# Mutating a helical minibinder against RaiA

A tyrosine on one helix of the target, ribosome-associated translation inhibitor RaiA from Psychrilyobacter, met both contacting helices of an 81-residue minibinder. The rest of the site included more tyrosines, a glycine near the start of a helix and several charged side chains.

Target sequence: MRTIIRGRHLEVTEGIRNYAEKRFGKLETYFNNIDETEVVLKYEDKKVYGVEVIVNTKGNKYIAKTKGGELYAEIDRAKEKIKGVLTKEKKKIIDGKREEKIENE

Starting binder: SEAARRRLRELKARLAALERQVDPDGRPRYSDPPGIAGQYQNLFADLLAFARETGSEEAREAAESMRRTLDRLFDILAALQ

Predicted structure:
């Protein structure tokens, strides 16, 4: 599994990169079949930060987005949001039921 | 311009105030690391945006002066899990 941290109109410092990598590197604890996690950190005008998380598994893509005034808080919120999505998907697999996945793009 | 010089003074005053909240090693003097880290990140972004808008070398230098402390603060946040 790869975790990729990218900036958009925002300089990704070593500290922010390490923070995000630690938060999203834990997703393997909740879901084993992740091929790649891409995290885009954005600075939007007027002190608004955006965080977009894209998790790719074999054949599936899961996305979470957050926006707010403190970058670290939005990173945390995005991690919790995508964790919820992946946890629900893991429950479906454990219960032995397979349903066609619905994915917002 | 006068408005730009006034804005730069305000940004640098914010930096001085934040620097009083950390010790020489970049660690928070108080027990609010998330709040201090958030304020550092916001000021870092504001200084860089101001530097891009105005061409101010002084603003870019101020932003660079924050980098080590900002990285330290985020390392501290990462360890609080």
């Amino acid at each position: 599994m790869r975790t990729i941290i990218r900036g958009r109109h925002l300089e990704v410092t070593e500290g922010i990169r390490n923070y995000a990598e630690k938060r999203f590197g834990k997703l393997e604890t909740y879901f084993n079949n992740i091929d790649e996690t891409e995290v885009v950190l954005k600075y939007e005008d007027k002190k608004v930060y955006g965080v977009e998380v894209i998790v790719n598994t074999k054949g599936n893509k899961y996305i979470a987005k957050t926006k707010g005034g403190e970058l670290y808080a939005e990173i945390d919120r995005a991690k919790e949001k995508i964790k919820g999505v992946l946890t629900k998907e893991k429950k479906k697999i454990i219960d032995g039921k397979r349903e066609e996945k619905i994915e917002n793009e | 311009s006068e408005a730009a010089r006034r804005r730069l003074r305000e940004l640098k005053a914010r930096l001085a105030a934040l620097e009083r909240q950390v010790d020489p090693d970049g660690r928070p003097r108080y027990s609010d690391p998330p709040g201090i880290a958030g304020q550092y990140q916001n000021l870092f972004a504001d200084l860089l945006a101001f530097a891009r808008e105005t061409g101010s070398e002084e603003a870019r230098e101020a932003a660079e002066s924050m980098r080590r402390t900002l990285d330290r603060l985020f390392d501290i946040l990462a360890a609080l899990q």

That tyrosine was target Y72. Binder helix 2 also reached target Y43 and Y49 on the strands, while binder helix 3 lay along target G15, I16 and Y19. All structures and outcomes here came from computation, and no affinity was measured. Each trial was compared with the parent sequence, meaning the best design up to that point.

## Trial 1: F44N

Binder F44, on helix 2, rested against target T13 and was changed to asparagine. Predicted affinity decreased sharply, and the mutation was dropped. The variant could not be placed reliably on the target, perhaps because a small polar amide could not cover the surface that the ring had covered.

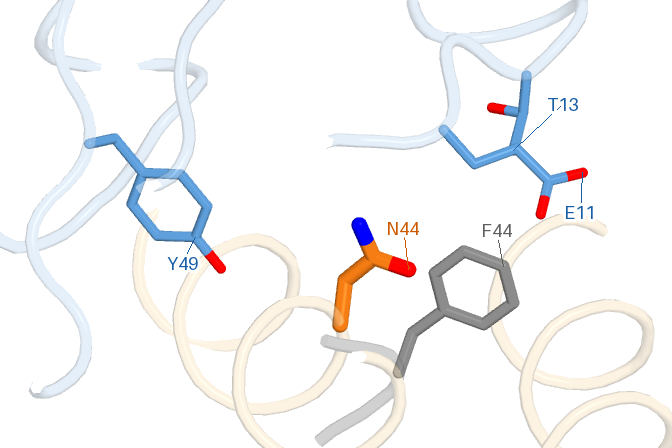
F44N overlaid on the parent pose, with the old side chain gray, the new one orange and target E11, T13 and Y49 blue. Here and below, any dashes link polar atoms that lie close in one sampled model; some don't hold up in repeat predictions, and the text doesn't count them.

## Trial 2: D46S, F74E and Q81D

Binder D46 formed a salt bridge with target K47, F74 on helix 3 nestled among target G15, I16, Y19 and Y72, and the terminal Q81 touched target R23. The triple mutant underperformed badly in silico and was discarded. No dependable pose emerged. A carboxylate in the largely nonpolar surroundings of position 74 was a plausible cause, though none of the mutations was tested alone.

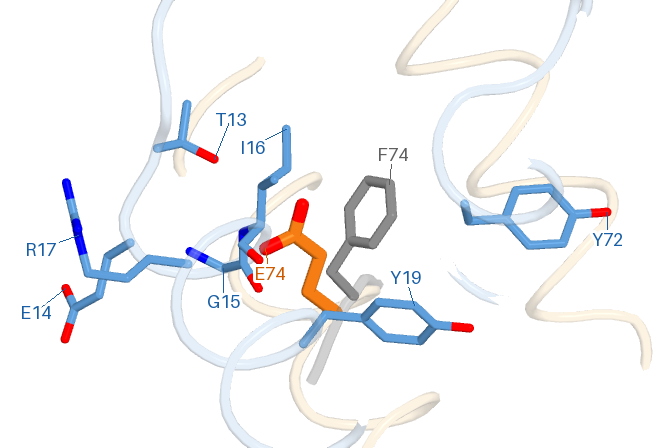
F74E overlaid on the parent pose, near target G15, I16, Y19 and Y72.

## Trial 3: D46E, R67L and A78L

Binder D46 and R67 made salt bridges with target K47 and E11, respectively, and A78 sat against target Y19. This variant was expected to be a far weaker binder, so the starting design stayed. Its placement was uncertain. Losing the arginine's charge or crowding target Y19 could have hurt, but the effects could not be separated.

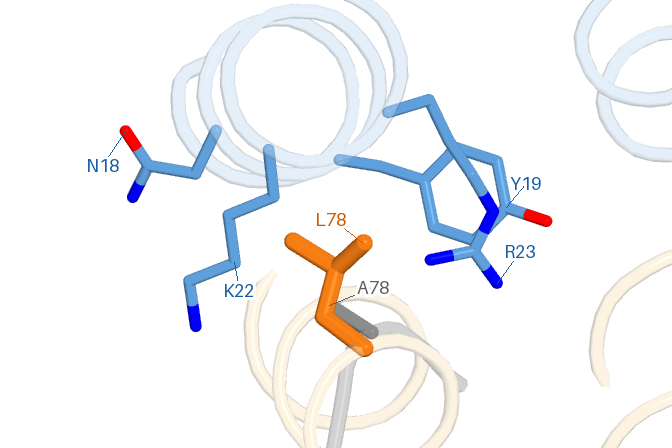
A78L superposed on the parent pose, with target N18, Y19, K22 and R23.

## Trial 4: A45V

Binder A45, on helix 2, touched the strand residue Y43 of the target. With valine there, predicted affinity increased, and A45V joined the parent sequence. Valine kept the Y43 contact and probably filled the space beside the ring better. Meanwhile, binder Q41 lost its backbone hydrogen bond to target Y49, and binder D46 no longer pressed against target K47.

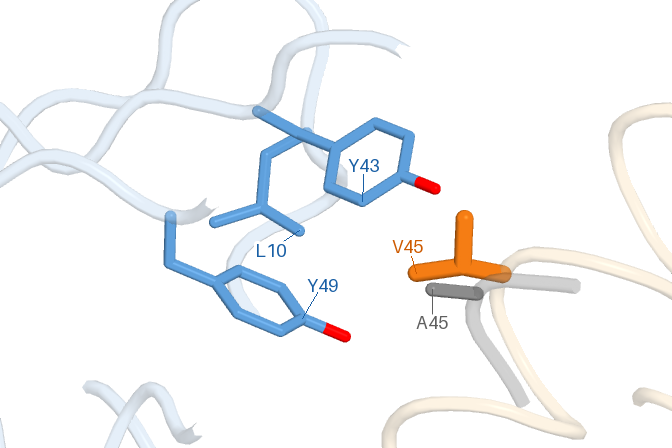
A45V beside target L10, Y43 and Y49.

## Trial 5: Q41A, R67N and L77V

Binder Q41 lay against target Y49 and L71, R67 paired with target E11, and L77 contacted target Y19 and Y72. A large decrease in predicted affinity followed, and none of the mutations was kept. The complex had no trustworthy geometry. Each mutation shortened a contacting side chain, so the losses may have added up.

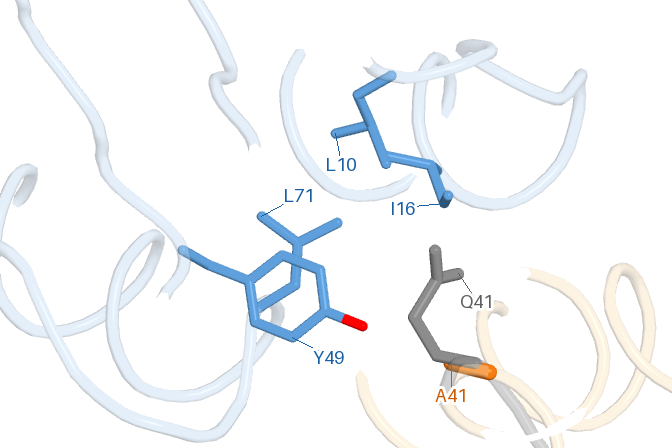
Q41A overlaid on the parent pose, with target L10, I16, Y49 and L71.

## Trial 6: F44R

Arginine replaced binder F44, which by then touched both E11 and T13 on a target loop. The variant strongly underperformed in silico and was set aside. It gave no reliable pose, despite the possibility of pairing with target E11. Together with F44N, this suggested that the position needed nonpolar or aromatic surface.

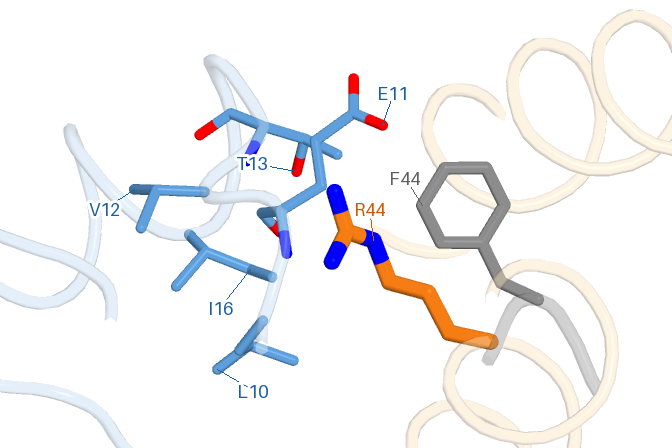
F44R superposed on the parent pose, near target E11, V12 and T13.

## Trial 7: F74Y

This mutation added a hydroxyl to binder F74, the ring surrounded by target G15, I16, Y19 and Y72. The result was expected to be a stronger binder and became the parent sequence. Y74 retained those contacts except Y19, while binder R67 gained contact with target T13 and binder D71 lost contact with target E14. The hydroxyl had no evident hydrogen-bond partner, so the gain may have come from a small adjustment of helix 3.

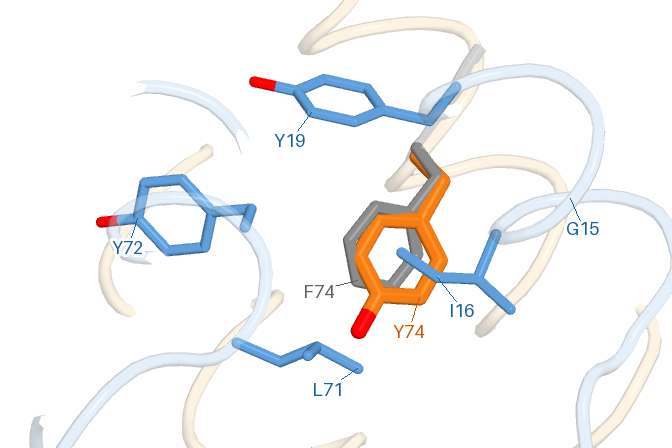
F74Y among target G15, I16, Y19, L71 and Y72.

## Trial 8: V45W

Binder V45, now touching target Y43 and Y49, was enlarged to tryptophan. Predicted affinity fell steeply, and valine stayed. No convincing bound arrangement was found. The indole was probably too large for a space that had accepted alanine and valine.

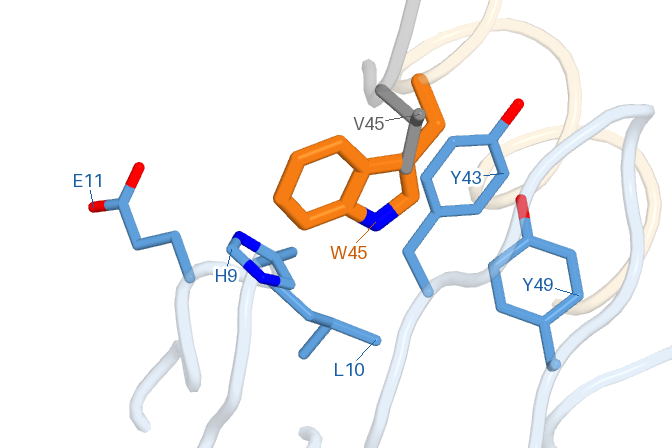
V45W with target L10, E11, Y43 and Y49.

## Trial 9: L48R

Binder L48, on helix 2, only grazed target E11. With arginine in its place, predicted affinity was essentially unchanged, and the parent sequence kept leucine. R48 did form a salt bridge with E11. An exposed ion pair often barely repays the cost of displacing water and ordering a long side chain, which may have applied here.

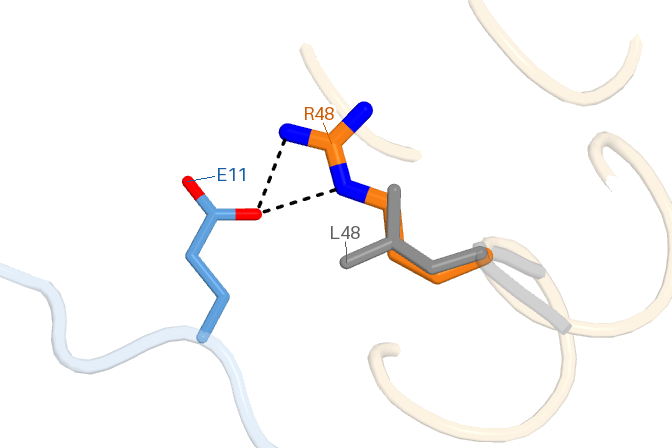
L48R next to target E11.

## Trial 10: L77V

Binder L77, on helix 3, spanned target Y19 and Y72, and this time it alone was changed to valine. The variant underperformed in silico and was not carried forward. V77 still met Y19 but no longer reached Y72, suggesting that leucine's extra length mattered.

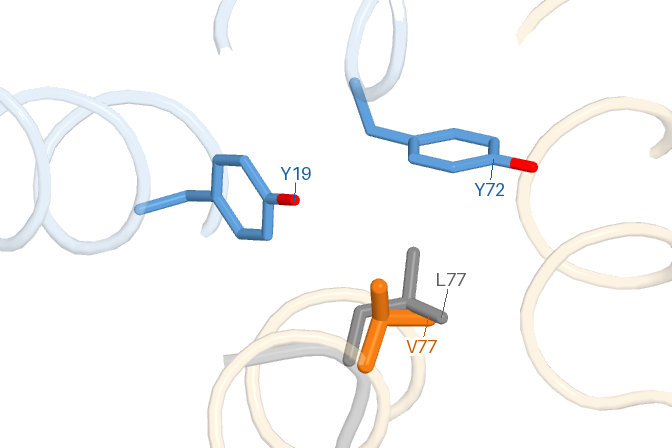
L77V with target Y19 and Y72.

## Trial 11: D71E, A78F and Q81A

Binder D71 hydrogen-bonded to target T13 and the backbone of G15, and A78 touched target Y19. Binder Q81 lay against target R23 and hydrogen-bonded to target D76. The combination was expected to be a much weaker binder and was rejected. It lacked a credible pose. Glutamate may have overshot its partners, phenylalanine may have crowded Y19, and alanine could not make glutamine's hydrogen bond, but no single cause was isolated.

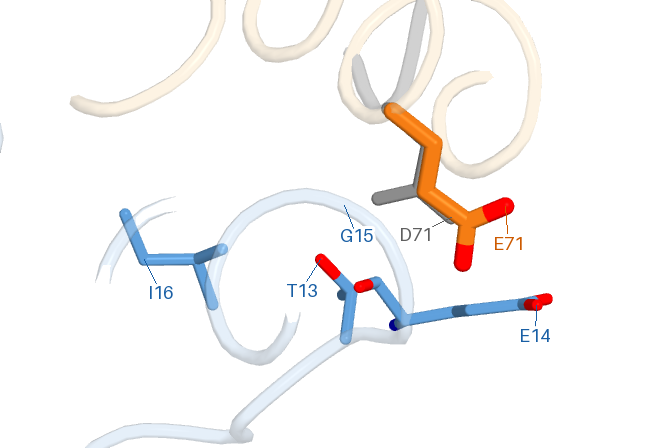
D71E overlaid on the parent pose, beside target T13, E14, G15 and I16.

## Trial 12: Y30E

Binder Y30 sat in a loop and had no consistent contact with the target. The glutamate variant outperformed the parent sequence in silico, and Y30E was retained. E30 made no lasting contact either, so the contacts did not explain the gain.

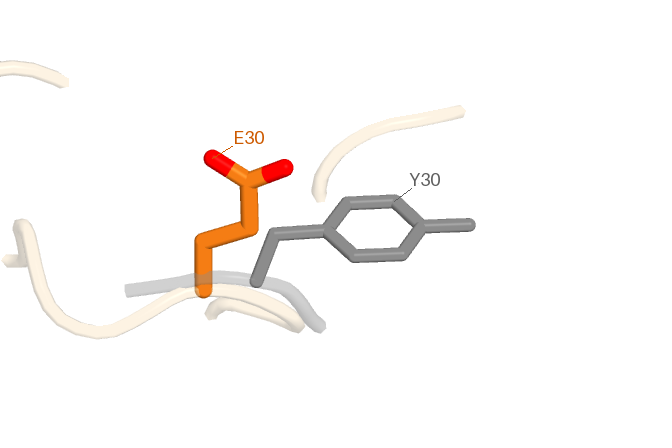
Y30E, with no target residue close enough to be drawn.

## Trial 13: P34A

Binder P34, early in helix 2, leaned on target Y72. Replacing it with alanine greatly decreased predicted affinity, so the parent sequence was left as it was. The binder shifted: A34 met target K91, and binder Y74 lost both target Y72 and Y19, which it had touched again in the parent model. Proline's rigid ring may have helped position the helix in this sequence background.

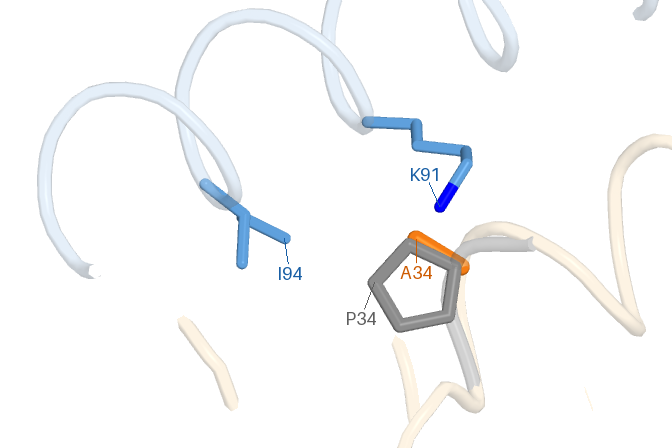
P34A near target K91 and I94, with the parent binder overlaid on the new pose.

## Trial 14: V45E

Glutamate replaced binder V45 against target Y43 and Y49. This variant underperformed by a wide margin in silico and was dropped. E45 still touched both rings, but binder L48 lost target E11, binder R67 lost target T13, and binder D71 came near the like-charged target E14. The likely problem was a partly buried charge where a small nonpolar group had fitted.

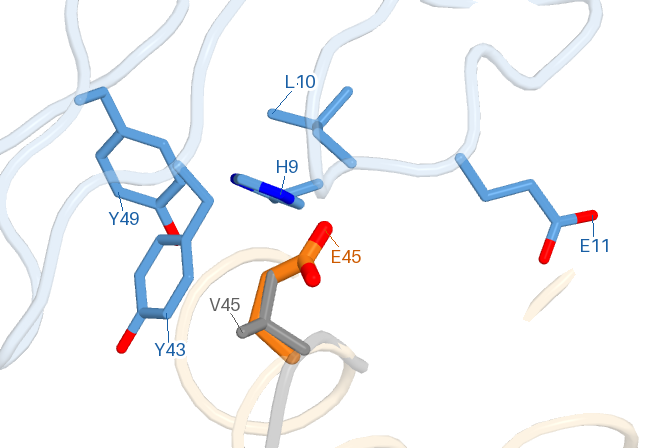
V45E with target L10, E11, Y43 and Y49.

## Trial 15: R67I

Binder R67, on helix 3, formed a salt bridge with target E11 and rested against T13. The isoleucine variant was expected to be a far weaker binder, and arginine remained. Its position on the target was unresolved. A short, uncharged side chain presumably could supply neither the reach nor the ion pair, consistent with the combinations containing R67L and R67N.

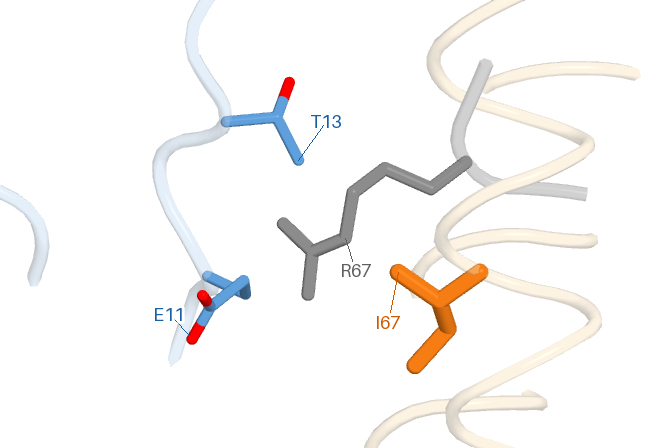
R67I superposed on the parent pose, with target E11 and T13.

## Trial 16: P34A, N42H and M66N

Binder P34 contacted target Y72, while N42 on helix 2 touched target K47 and hydrogen-bonded to Y49. Binder M66, on helix 3, had no regular target partner. Predicted affinity increased, and all three mutations were kept.

A34 stayed on target Y72. H42 preserved the asparagine's contacts, lay against target Y49 and added a hydrogen bond to the backbone of target G69, while N66 had no persistent target contact. Binder Y74 gained a hydrogen bond to the backbone of target Y72, and binder Q81 gained one to target R23. Since P34A alone had done badly in the same parent sequence, one or both of its companions apparently compensated. The new contacts made H42 a plausible candidate, but it was never tested alone.

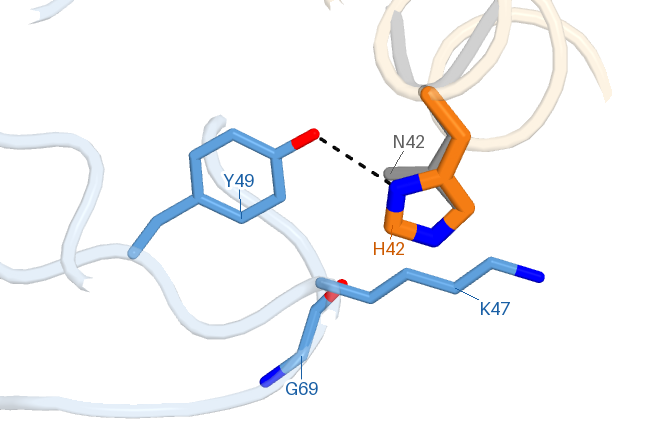
N42H with target K47, Y49 and G69.

## The final design

The best design carried Y30E, P34A, N42H, A45V, M66N and F74Y. It far outperformed the starting design in silico, and its interface was predicted with confidence.

Final binder: SEAARRRLRELKARLAALERQVDPDGRPRESDPAGIAGQYQHLFVDLLAFARETGSEEAREAAESNRRTLDRLYDILAALQ

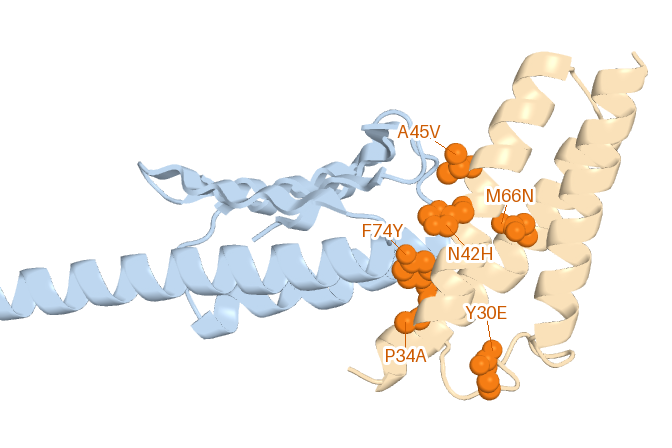
The final complex, with the target pale blue, the binder pale orange and side chains that differ from the start as orange spheres.

## What this target wants from a binder

On binder helix 2, the predictions favored phenylalanine at 44 against target E11 and T13, and a compact hydrophobic residue at 45 against target Y43 and Y49, where valine did best. Binder Q41 and H42 also covered target Y49, although their separate contributions were unknown. Alanine at 34 was favored only alongside N42H and M66N.

On helix 3, they favored arginine at 67 for target E11, an aromatic ring at 74 (preferably tyrosine) over target G15, I16 and Y72, and leucine at 77 to reach both target Y19 and Y72. Binder D71, hydrogen-bonded to target T13 and G15, and the small A78 against target Y19 looked worth keeping, though they were changed only in combinations.

The predictions argued against asparagine or arginine at 44, great bulk or negative charge at 45, loss of the arginine at 67 and a shorter side chain at 77. An extra salt bridge from position 48 brought no predicted benefit, whereas glutamate at 30 helped without any steady contact with the target.